The chemical problem at this site was a mostly greasy surface with a few polar points set into it. Leucine, phenylalanine, alanine and tryptophan side chains made up most of the patch, while a threonine and two arginines offered hydrogen bonds or charge. A binder therefore had to cover the apolar area closely and still satisfy the polar groups at its edges. The target was a type 4 pilus biogenesis protein from Neisseriaceae, possibly one domain of it, and the binder was a nanobody. Structures and outcomes alike were computed, not measured: each effect on binding was judged from how a structure prediction model scored the interface.

Target sequence: MMTTPDAPAKTLFLKIEDQAMLYHCYMPFLTHGGLFVPTEDLPDLGDEVFLSVEIGGENHVLPVRAAWINPARTSAQRPRGVGLAFGTQEACQKLKSLIEAELGNDIRSDRLTFTL

Starting nanobody sequence: QVQLQESGGGLVQPGGSLRLSCAASGDISLFEIMGWYRQSPGKQRELVATIVRSGYIYHVYSVKGRFTISRENAKNAWYLQMNSLKPEDTGVYYCHALDEEFNVSWGQGTQVTVSS

A model of the two together, with the target as the first chain:
């Protein structure tokens, strides 16, 4: 029996220390944005989890959904981890705006990220 | 919730081809992510190929040049053309989607067996 979605048990942690890491982790191809978390602790696709992310010394905690799995490291550009889709909640959309302001023109770059 | 159904699996000789189809009950033009995962016996489910809403396509390195993902929005379907099949491609292939409401759906899986 699948666990119910109203009982999330997991928080994933991400510290983004510079713009290069922010670029590699950001998932601009999702309508509401998302962040990839390199981690050994993989949820299942579709799981609702919390993301605790530190950017520029500021911590953000938001509900997200697992939308992308790299199950094993296949190259330096493809670490093991999970891509987390943002929802429409205000906290998610404020963070999306902050990230996109920081990345600027890099949002349209075709350089590889950890996902696309 | 969107329902997904795979078809097109089967037994094929090495070097052969198969075309997998995923039919969706919803309007796929609104989906954020459409794709294919596979699972070999005793291994974790792994990403094979993805097409995102904007049309960007990703293929995992091991299938690049041999497999091609595509979609037909008018038919609410996406496909995996698999050429030059190898025994290591054997597994259960699942289609998956992230819909416009951030729900993740999976198909039931279709068996692909590559063996002489």
């Amino acid at each position: 029996m699948m666990t119910t979605p109203d009982a999330p048990a997991k928080t994933l942690f991400l510290k983004i220390e510079d713009q290069a890491m922010l670029y590699h982790c950001y998932m601009p191809f999702l309508t509401h944005g998302g962040l990839f978390v390199p981690t050994e602790d993989l949820p299942d696709l579709g799981d609702e989890v919390f993301l605790s992310v530190e950017i520029g010394g500021e911590n953000h905690v938001l509900p997200v959904r697992a939308a992308w799995i790299n199950p094993a490291r296949t190259s330096a550009q493809r670490p093991r981890g999970v891509g987390l889709a943002f929802g429409t909640q205000e906290a998610c959309q404020k963070l999306k705006s902050l990230i996109e302001a920081e990345l600027g023109n890099d949002i349209r770059s075709d350089r590889l990220t950890f996902t696309l | 919730q969107v329902q997904l159904q795979e078809s097109g699996g089967g037994l094929v000789q090495p070097g052969g081809s198969l075309r997998l189809s995923c039919a969706a009950s919803g309007d796929i033009s609104l989906f954020e992510i459409m794709g294919w995962y596979r699972q070999s016996p005793g291994k974790q489910r792994e990403l094979v190929a993805t097409i995102v809403r904007s049309g960007y396509i990703y293929h995992v390195y091991s299938v690049k040049g041999r497999f091609t993902i595509s979609r037909e929005n008018a038919k609410n379907a996406w496909y995996l053309q698999m050429n030059s099949l190898k025994p290591e491609d054997t597994g259960v292939y699942y289609c998956h989607a992230l819909d416009e409401e951030f729900n993740v759906s999976w198909g039931q899986g279709t068996q692909v067996t590559v063996s002489s």

Residues were numbered sequentially along each chain, not by an antibody scheme. On the target, strands contributed Gly46, Arg65, Ala66, Ala67, Trp68 and Ala85, and loops contributed Phe29, Leu30, Thr31, Leu45, Arg78, Phe86, Thr115 and Leu116. In the starting model, the nanobody's CDR1 met target Leu30, Thr31 and Ala67, its CDR2 lay against Phe29, Trp68, Arg78 and Leu116, and its CDR3 reached Leu45, Gly46, Arg65 and Ala67. Framework residues Tyr37 and Trp106 also packed against Leu45. This starting design was the first current lead.

The first mutant combined Glu32→Gln in CDR1 with Asn103→Ser in CDR3. Its predicted binding was far weaker. In the lead, Glu32 hydrogen-bonded to both the backbone and the side chain of target Thr31 and packed against it, while Asn103 hydrogen-bonded to target Arg65. The mutant was not placed reliably enough for new contacts to be read. Gln32 lacked the negative charge of glutamate, which may have mattered, but the pair did not show which edit was responsible.

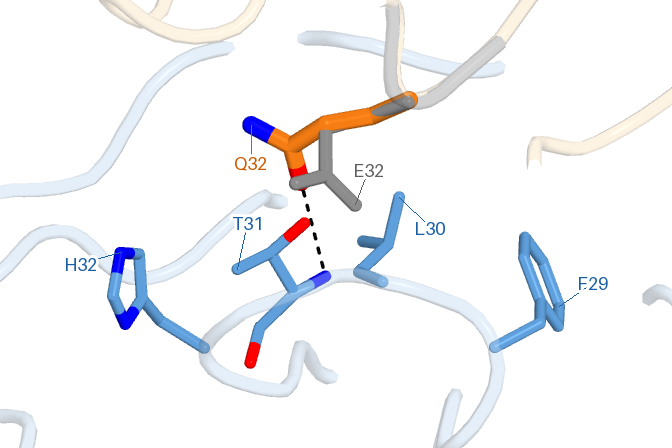
Close-up of Glu32→Gln near target Phe29, Leu30, Thr31 and His32, with the old side chain in gray, the new one in orange and the target's residues in blue. Here and below, any dashes link polar atoms that lie close in one sampled model; some don't hold up in repeat predictions, and the text doesn't count them.

The next mutant carried Arg53→Thr in CDR2 and Val104→Met in CDR3. It scored far below the current lead. Arg53 had made only marginal contact with target Thr31, whereas Val104 had packed on Leu45 and Gly46. No dependable arrangement was predicted for either new side chain. Methionine is apolar like valine but longer, so a poorer fit at 104 was possible; the two effects could not be separated.

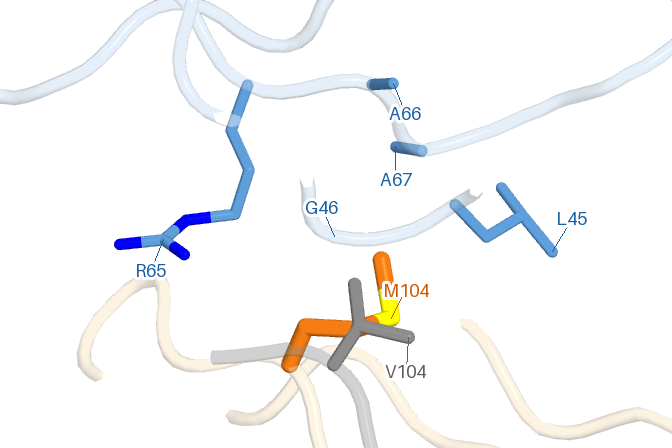
Close-up of Val104→Met beside target Leu45, Gly46, Arg65, Ala66 and Ala67.

Asn103→Val in CDR3 was then modelled by itself. Predicted binding was essentially unchanged, and the current lead was kept. The asparagine's hydrogen bond to target Arg65 disappeared, and Val103 made no lasting contact with the target in its place. The computed interface thus seemed able to do without that bond, at least when valine filled the position.

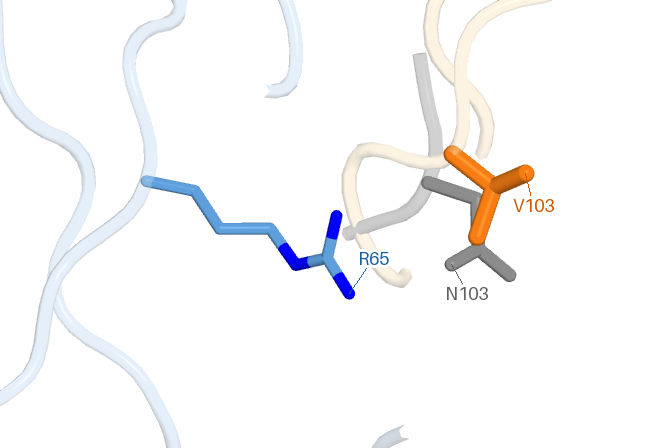
Close-up of Asn103→Val near target Arg65.

The following mutant had Arg53→Trp in CDR2. Predicted binding was far weaker. The original arginine had little more than grazed target Thr31, so the loss of an established contact did not account for the size of the drop. The model gave no trustworthy position for Trp53. Its large aromatic ring may simply have been too bulky for this place beside a small, polar threonine.

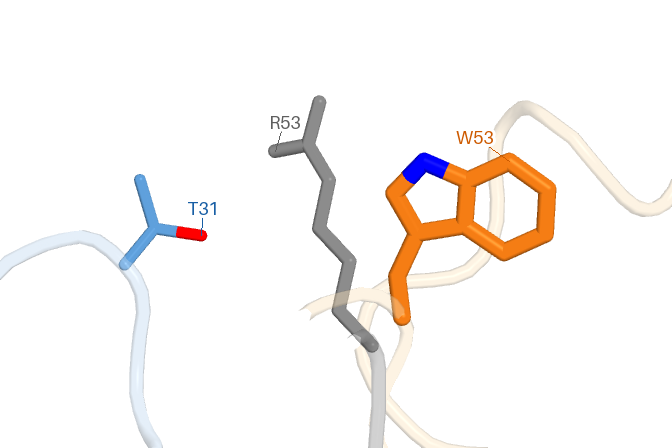
Close-up of Arg53→Trp near target Thr31.

Ile33→Lys in CDR1 and Val52→Leu in CDR2 came together in the next mutant. It scored far below the current lead. Ile33 had packed on target Leu30 and Ala67, and Val52 on Phe29 and Leu116, so both edits fell within the apolar part of the interface. The replacement contacts could not be resolved with confidence. A charged lysine is poorly suited to greasy surroundings, a likely contributor, although the leucine edit may also have done harm.

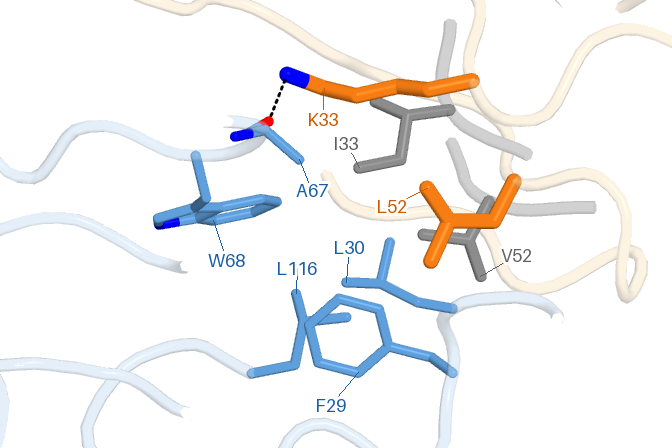
Close-up of the paired edits Ile33→Lys and Val52→Leu near target Phe29, Leu30, Ala67, Trp68 and Leu116.

A single CDR3 edit followed, Val104→Gln. Predicted binding was far weaker. Val104 had packed on target Leu45 and Gly46, and the predicted placement of the glutamine was too uncertain to say what it touched. Here the edit stood alone, so the loss could be assigned to position 104. The probable reason was polarity: glutamine's amide is a poor substitute for a compact apolar side chain against leucine.

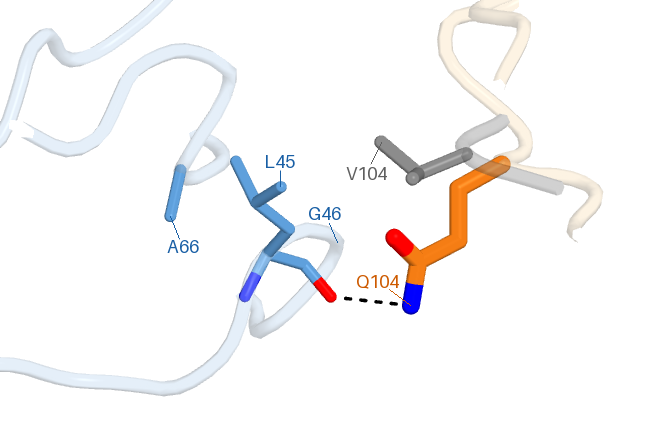
Close-up of Val104→Gln near target Leu45, Gly46 and Ala66.

The next mutant joined Tyr58→Asn in CDR2 to Asn103→Gly in CDR3. It scored below the current lead. Tyr58 had packed on target Trp68, Arg78 and Leu116, a broad contact for one side chain, and Asn103 had held its hydrogen bond to Arg65. The mutant's own contacts remained undefined. Asparagine is smaller than tyrosine and has no aromatic ring, so it probably covered less of this surface, but the glycine edit left the cause shared.

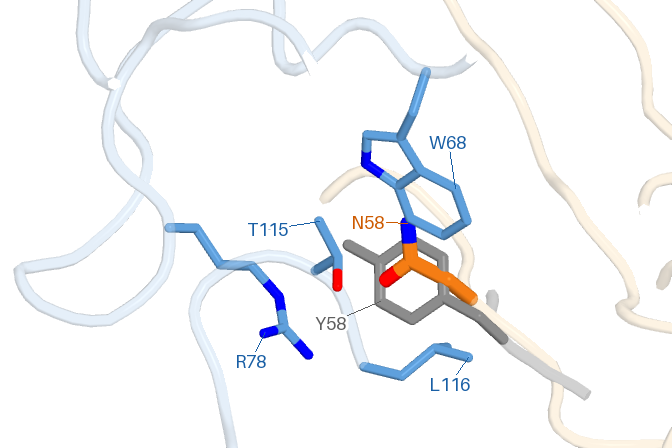
Close-up of Tyr58→Asn near target Trp68, Arg78, Thr115 and Leu116.

Glu32→His was the sole edit in the next mutant. Predicted binding was far weaker. Glu32 had supplied two hydrogen bonds to target Thr31, one to its backbone and one to its side chain, as well as packing. The model did not settle on a reliable pose for His32. Histidine has a different shape and lacks glutamate's negative charge, and either difference could have disrupted this polar anchor.

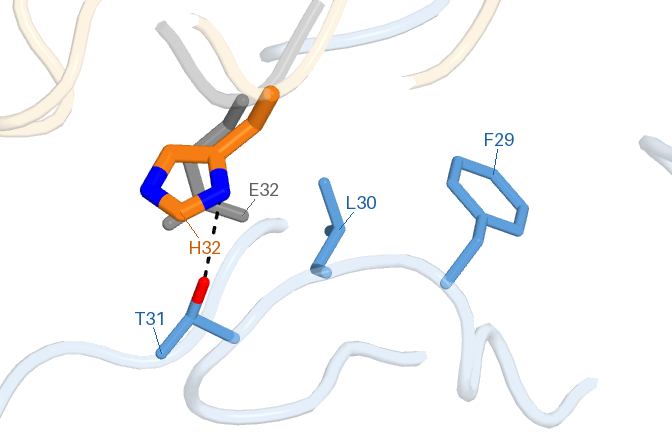
Close-up of Glu32→His near target Phe29, Leu30 and Thr31.

Val52→Ile in CDR2 and Val104→Gly in CDR3 were combined next. The mutant scored far below the current lead. The two valines had packed at separate places, Val52 on target Phe29 and Leu116, Val104 on Leu45 and Gly46. What replaced those contacts could not be read from the prediction. Glycine has no side chain with which to cover Leu45, a plausible cost, but the isoleucine could not be excluded as a cause.

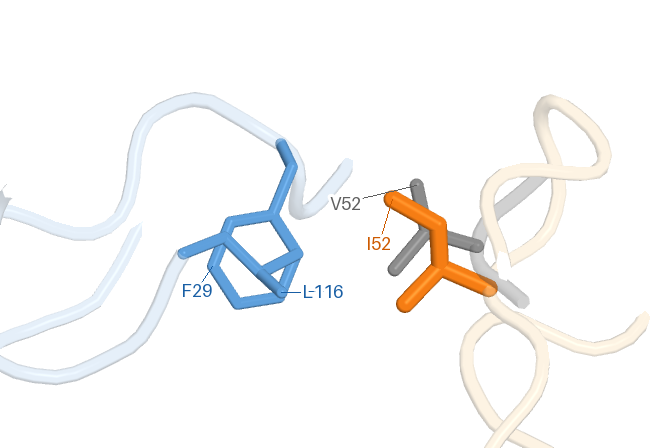
Close-up of Val52→Ile near target Phe29 and Leu116.

Tyr56→Arg in CDR2 was the next single edit. Predicted binding was far stronger, and Arg56 was carried forward in a new current lead. Tyr56 had packed on target Leu116, the last residue of the chain shown. Arg56 kept that packing and added a hydrogen bond to the backbone of Leu116. Arginine's long side chain joins an apolar stretch to a charged, polar end, which may explain why it could serve both roles here.

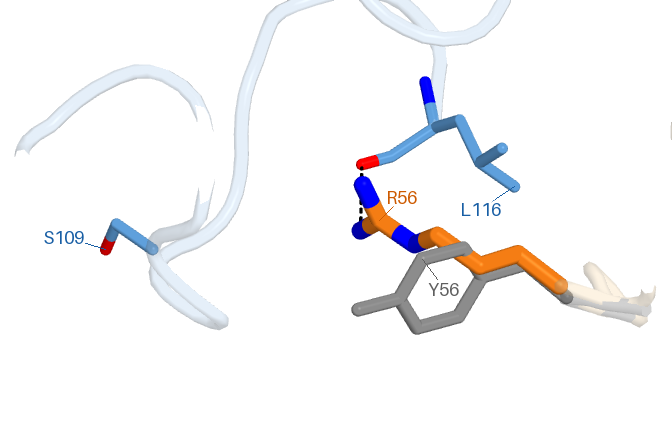
Close-up of Tyr56→Arg near target Ser109 and Leu116.

On this lead, Leu30→Lys in the binder's CDR1 was paired with Val52→Ala in CDR2. Predicted binding was far weaker. The binder's residue 30 had no lasting target contact before or after the edit. At position 52, alanine still packed on target Phe29 but lost the valine's contact with Leu116. The smaller side chain probably left part of the apolar surface uncovered, though an effect of Lys30 could not be ruled out.

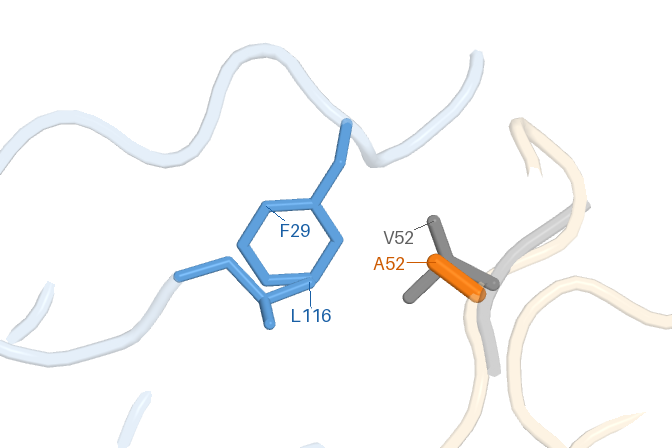
Close-up of Val52→Ala near target Phe29 and Leu116.

Arg53→Lys and Ile57→Val, both in CDR2, arrived together. This mutant scored above the current lead, a plain gain, and both edits were carried forward with Arg56. In the lead just replaced, Arg53 had hydrogen-bonded to target Thr31; Lys53 made only slight contact there. Residue 57 sat at the margin of Leu116 both before and after. The listed contacts therefore did not explain the gain, nor did the pair reveal which edit produced it.

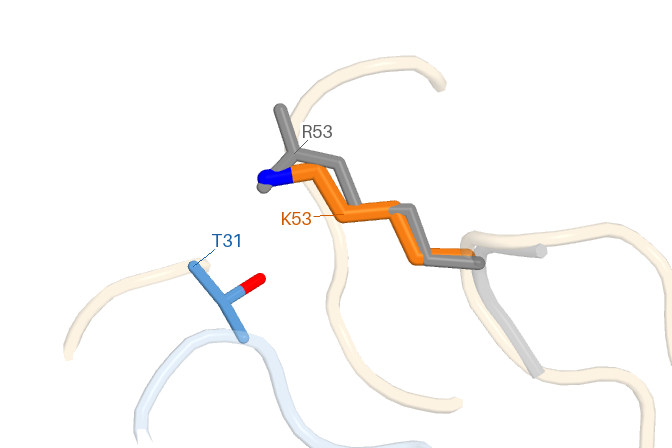
Close-up of Arg53→Lys near target Thr31.

Val52→Ile was then made alone on the new lead. Predicted binding was far weaker. Ile52 packed on target Phe29 and Leu116 just as Val52 had, so the local contacts did not account for the result. Changes appeared in CDR3: the backbone hydrogen bond to target Arg65 passed from Glu101 to Phe102, and Phe102 gave up its packing on Leu30 and Arg65 for His32. Isoleucine's slightly larger side chain may have disturbed a tight fit.

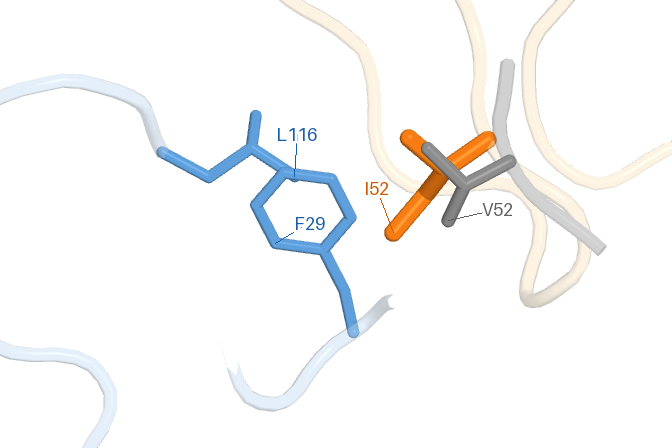
Close-up of Val52→Ile on the later lead, near target Phe29 and Leu116.

The next mutant brought two acids, Tyr58→Asp in CDR2 and Leu98→Asp in CDR3. It scored far below the current lead. Asp58 formed a salt bridge with target Arg78 and still packed on Trp68 and Leu116. At position 98, however, the leucine's packing on Ala67 shrank to a marginal touch. One new salt bridge evidently did not compensate for the changes as a whole. An acid facing alanine was a likely liability, but the two edits were not separated.

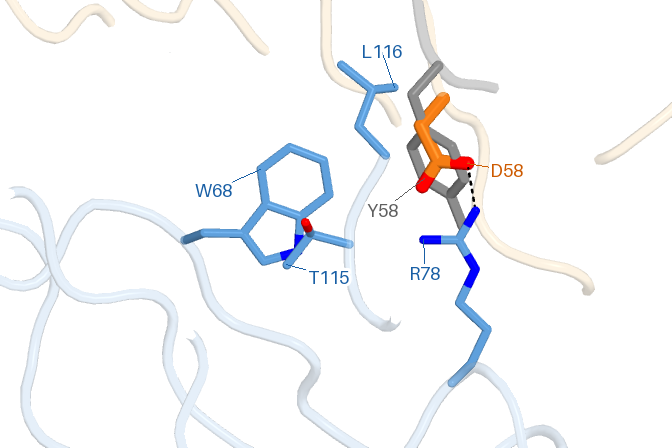
Close-up of Tyr58→Asp near target Trp68, Arg78, Thr115 and Leu116.

Ile33→Pro in CDR1 followed as a single edit. Predicted binding was weaker. Pro33 still packed on target Leu30 but lost the isoleucine's contact with Ala67. New packing of His96 on Leu45 and of Val104 on Gly46 did not make up the difference. Proline is apolar but smaller than isoleucine, so reduced coverage was a reasonable explanation.

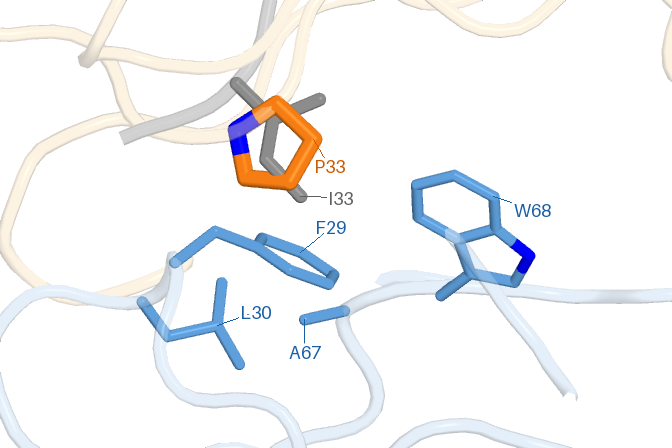
Close-up of Ile33→Pro near target Phe29, Leu30, Ala67 and Trp68.

Asn103→Gln in CDR3 was also modelled alone. The mutant scored below the current lead. The hydrogen bond from Asn103 to target Arg65 was lost, leaving Gln103 in slight contact, and the backbone hydrogen bond from Glu101 to the same arginine vanished too. Because valine at 103 had cost nothing in the earlier lead, the missing side-chain bond was not a sufficient explanation. Glutamine's greater length may have disturbed the neighboring loop.

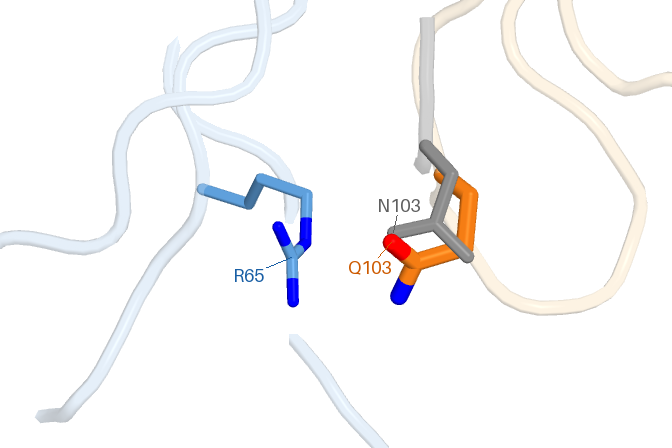
Close-up of Asn103→Gln near target Arg65.

Finally, Ile33→Phe in CDR1 was combined with Asn103→Gln in CDR3. Predicted binding was far weaker. Phe33 packed on target Phe29 and Leu30 but no longer on Ala67, and Gln103 had no lasting contact. Glu101 again lost its backbone hydrogen bond to Arg65, while Phe102 lost its packing on Leu30 and Ala67. The drop was larger than with Gln103 alone, which suggested that the bulkier phenylalanine added to the damage.

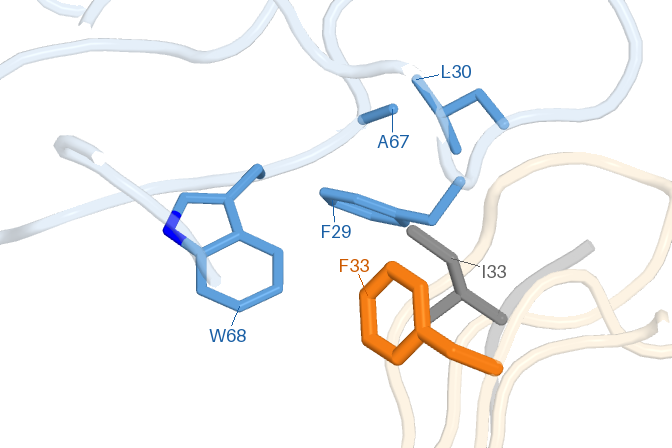
Close-up of Ile33→Phe near target Phe29, Leu30, Ala67 and Trp68.

The overall best design was therefore the lead carrying Tyr56→Arg, Arg53→Lys and Ile57→Val. It scored far above the starting design, and its interface was predicted with confidence. In its final model, Arg56 still packed on target Leu116, but the hydrogen bond seen when the edit first appeared was no longer among the steady contacts, so its contribution remained uncertain.

Final nanobody sequence: QVQLQESGGGLVQPGGSLRLSCAASGDISLFEIMGWYRQSPGKQRELVATIVKSGRVYHVYSVKGRFTISRENAKNAWYLQMNSLKPEDTGVYYCHALDEEFNVSWGQGTQVTVSS

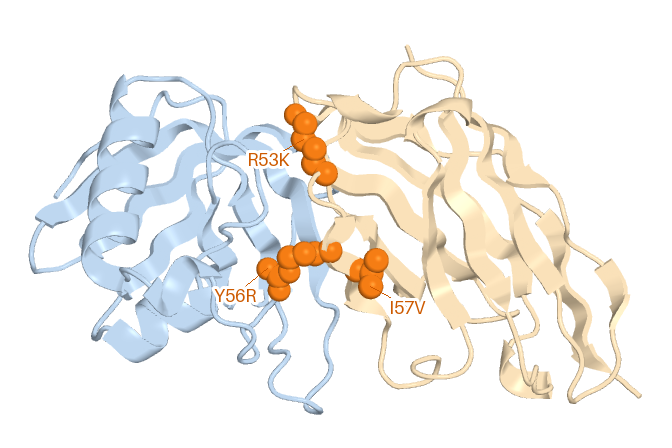
The whole final complex, with the target in pale blue, the binder in pale orange and the side chains that differ from the start shown as orange spheres.

For this target, the predictions favored a binder that covered the greasy patch with closely fitted apolar side chains and placed polar groups where they had partners. Position 33 favored isoleucine, spanning target Leu30 and Ala67; proline alone was weaker, and lysine and phenylalanine fared badly in pairs. Position 52 favored valine against Phe29 and Leu116. Even isoleucine was costly there by itself, so matching the contacts was not enough. Position 104 favored valine beside Leu45; glutamine alone was strongly unfavorable, and methionine and glycine appeared only in losing pairs.

Among the polar and mixed positions, 32 favored glutamate, which anchored Thr31, and histidine was a poor replacement. Position 58 appeared to suit tyrosine, with its broad contact across Trp68, Arg78 and Leu116, and position 98 appeared to suit leucine against Ala67, but the evidence at both came from paired edits. Position 56 gave the clearest gain, favoring a long side chain with a charged end, arginine, over tyrosine at Leu116. Lysine at 53 with valine at 57 was favored as a pair, for reasons the contacts left open, while tryptophan at 53 was best avoided. Position 103 accepted asparagine or valine about equally in the starting design, but glutamine was disfavored later. Phe102 packed widely in the final model, and Thr50 met Trp68, yet neither was edited, so their importance was inferred from contacts alone. Overall, the predictions advised against placing charge or uncompensated polarity in the apolar core, and against assuming that a new salt bridge or a slightly larger greasy side chain would improve the fit.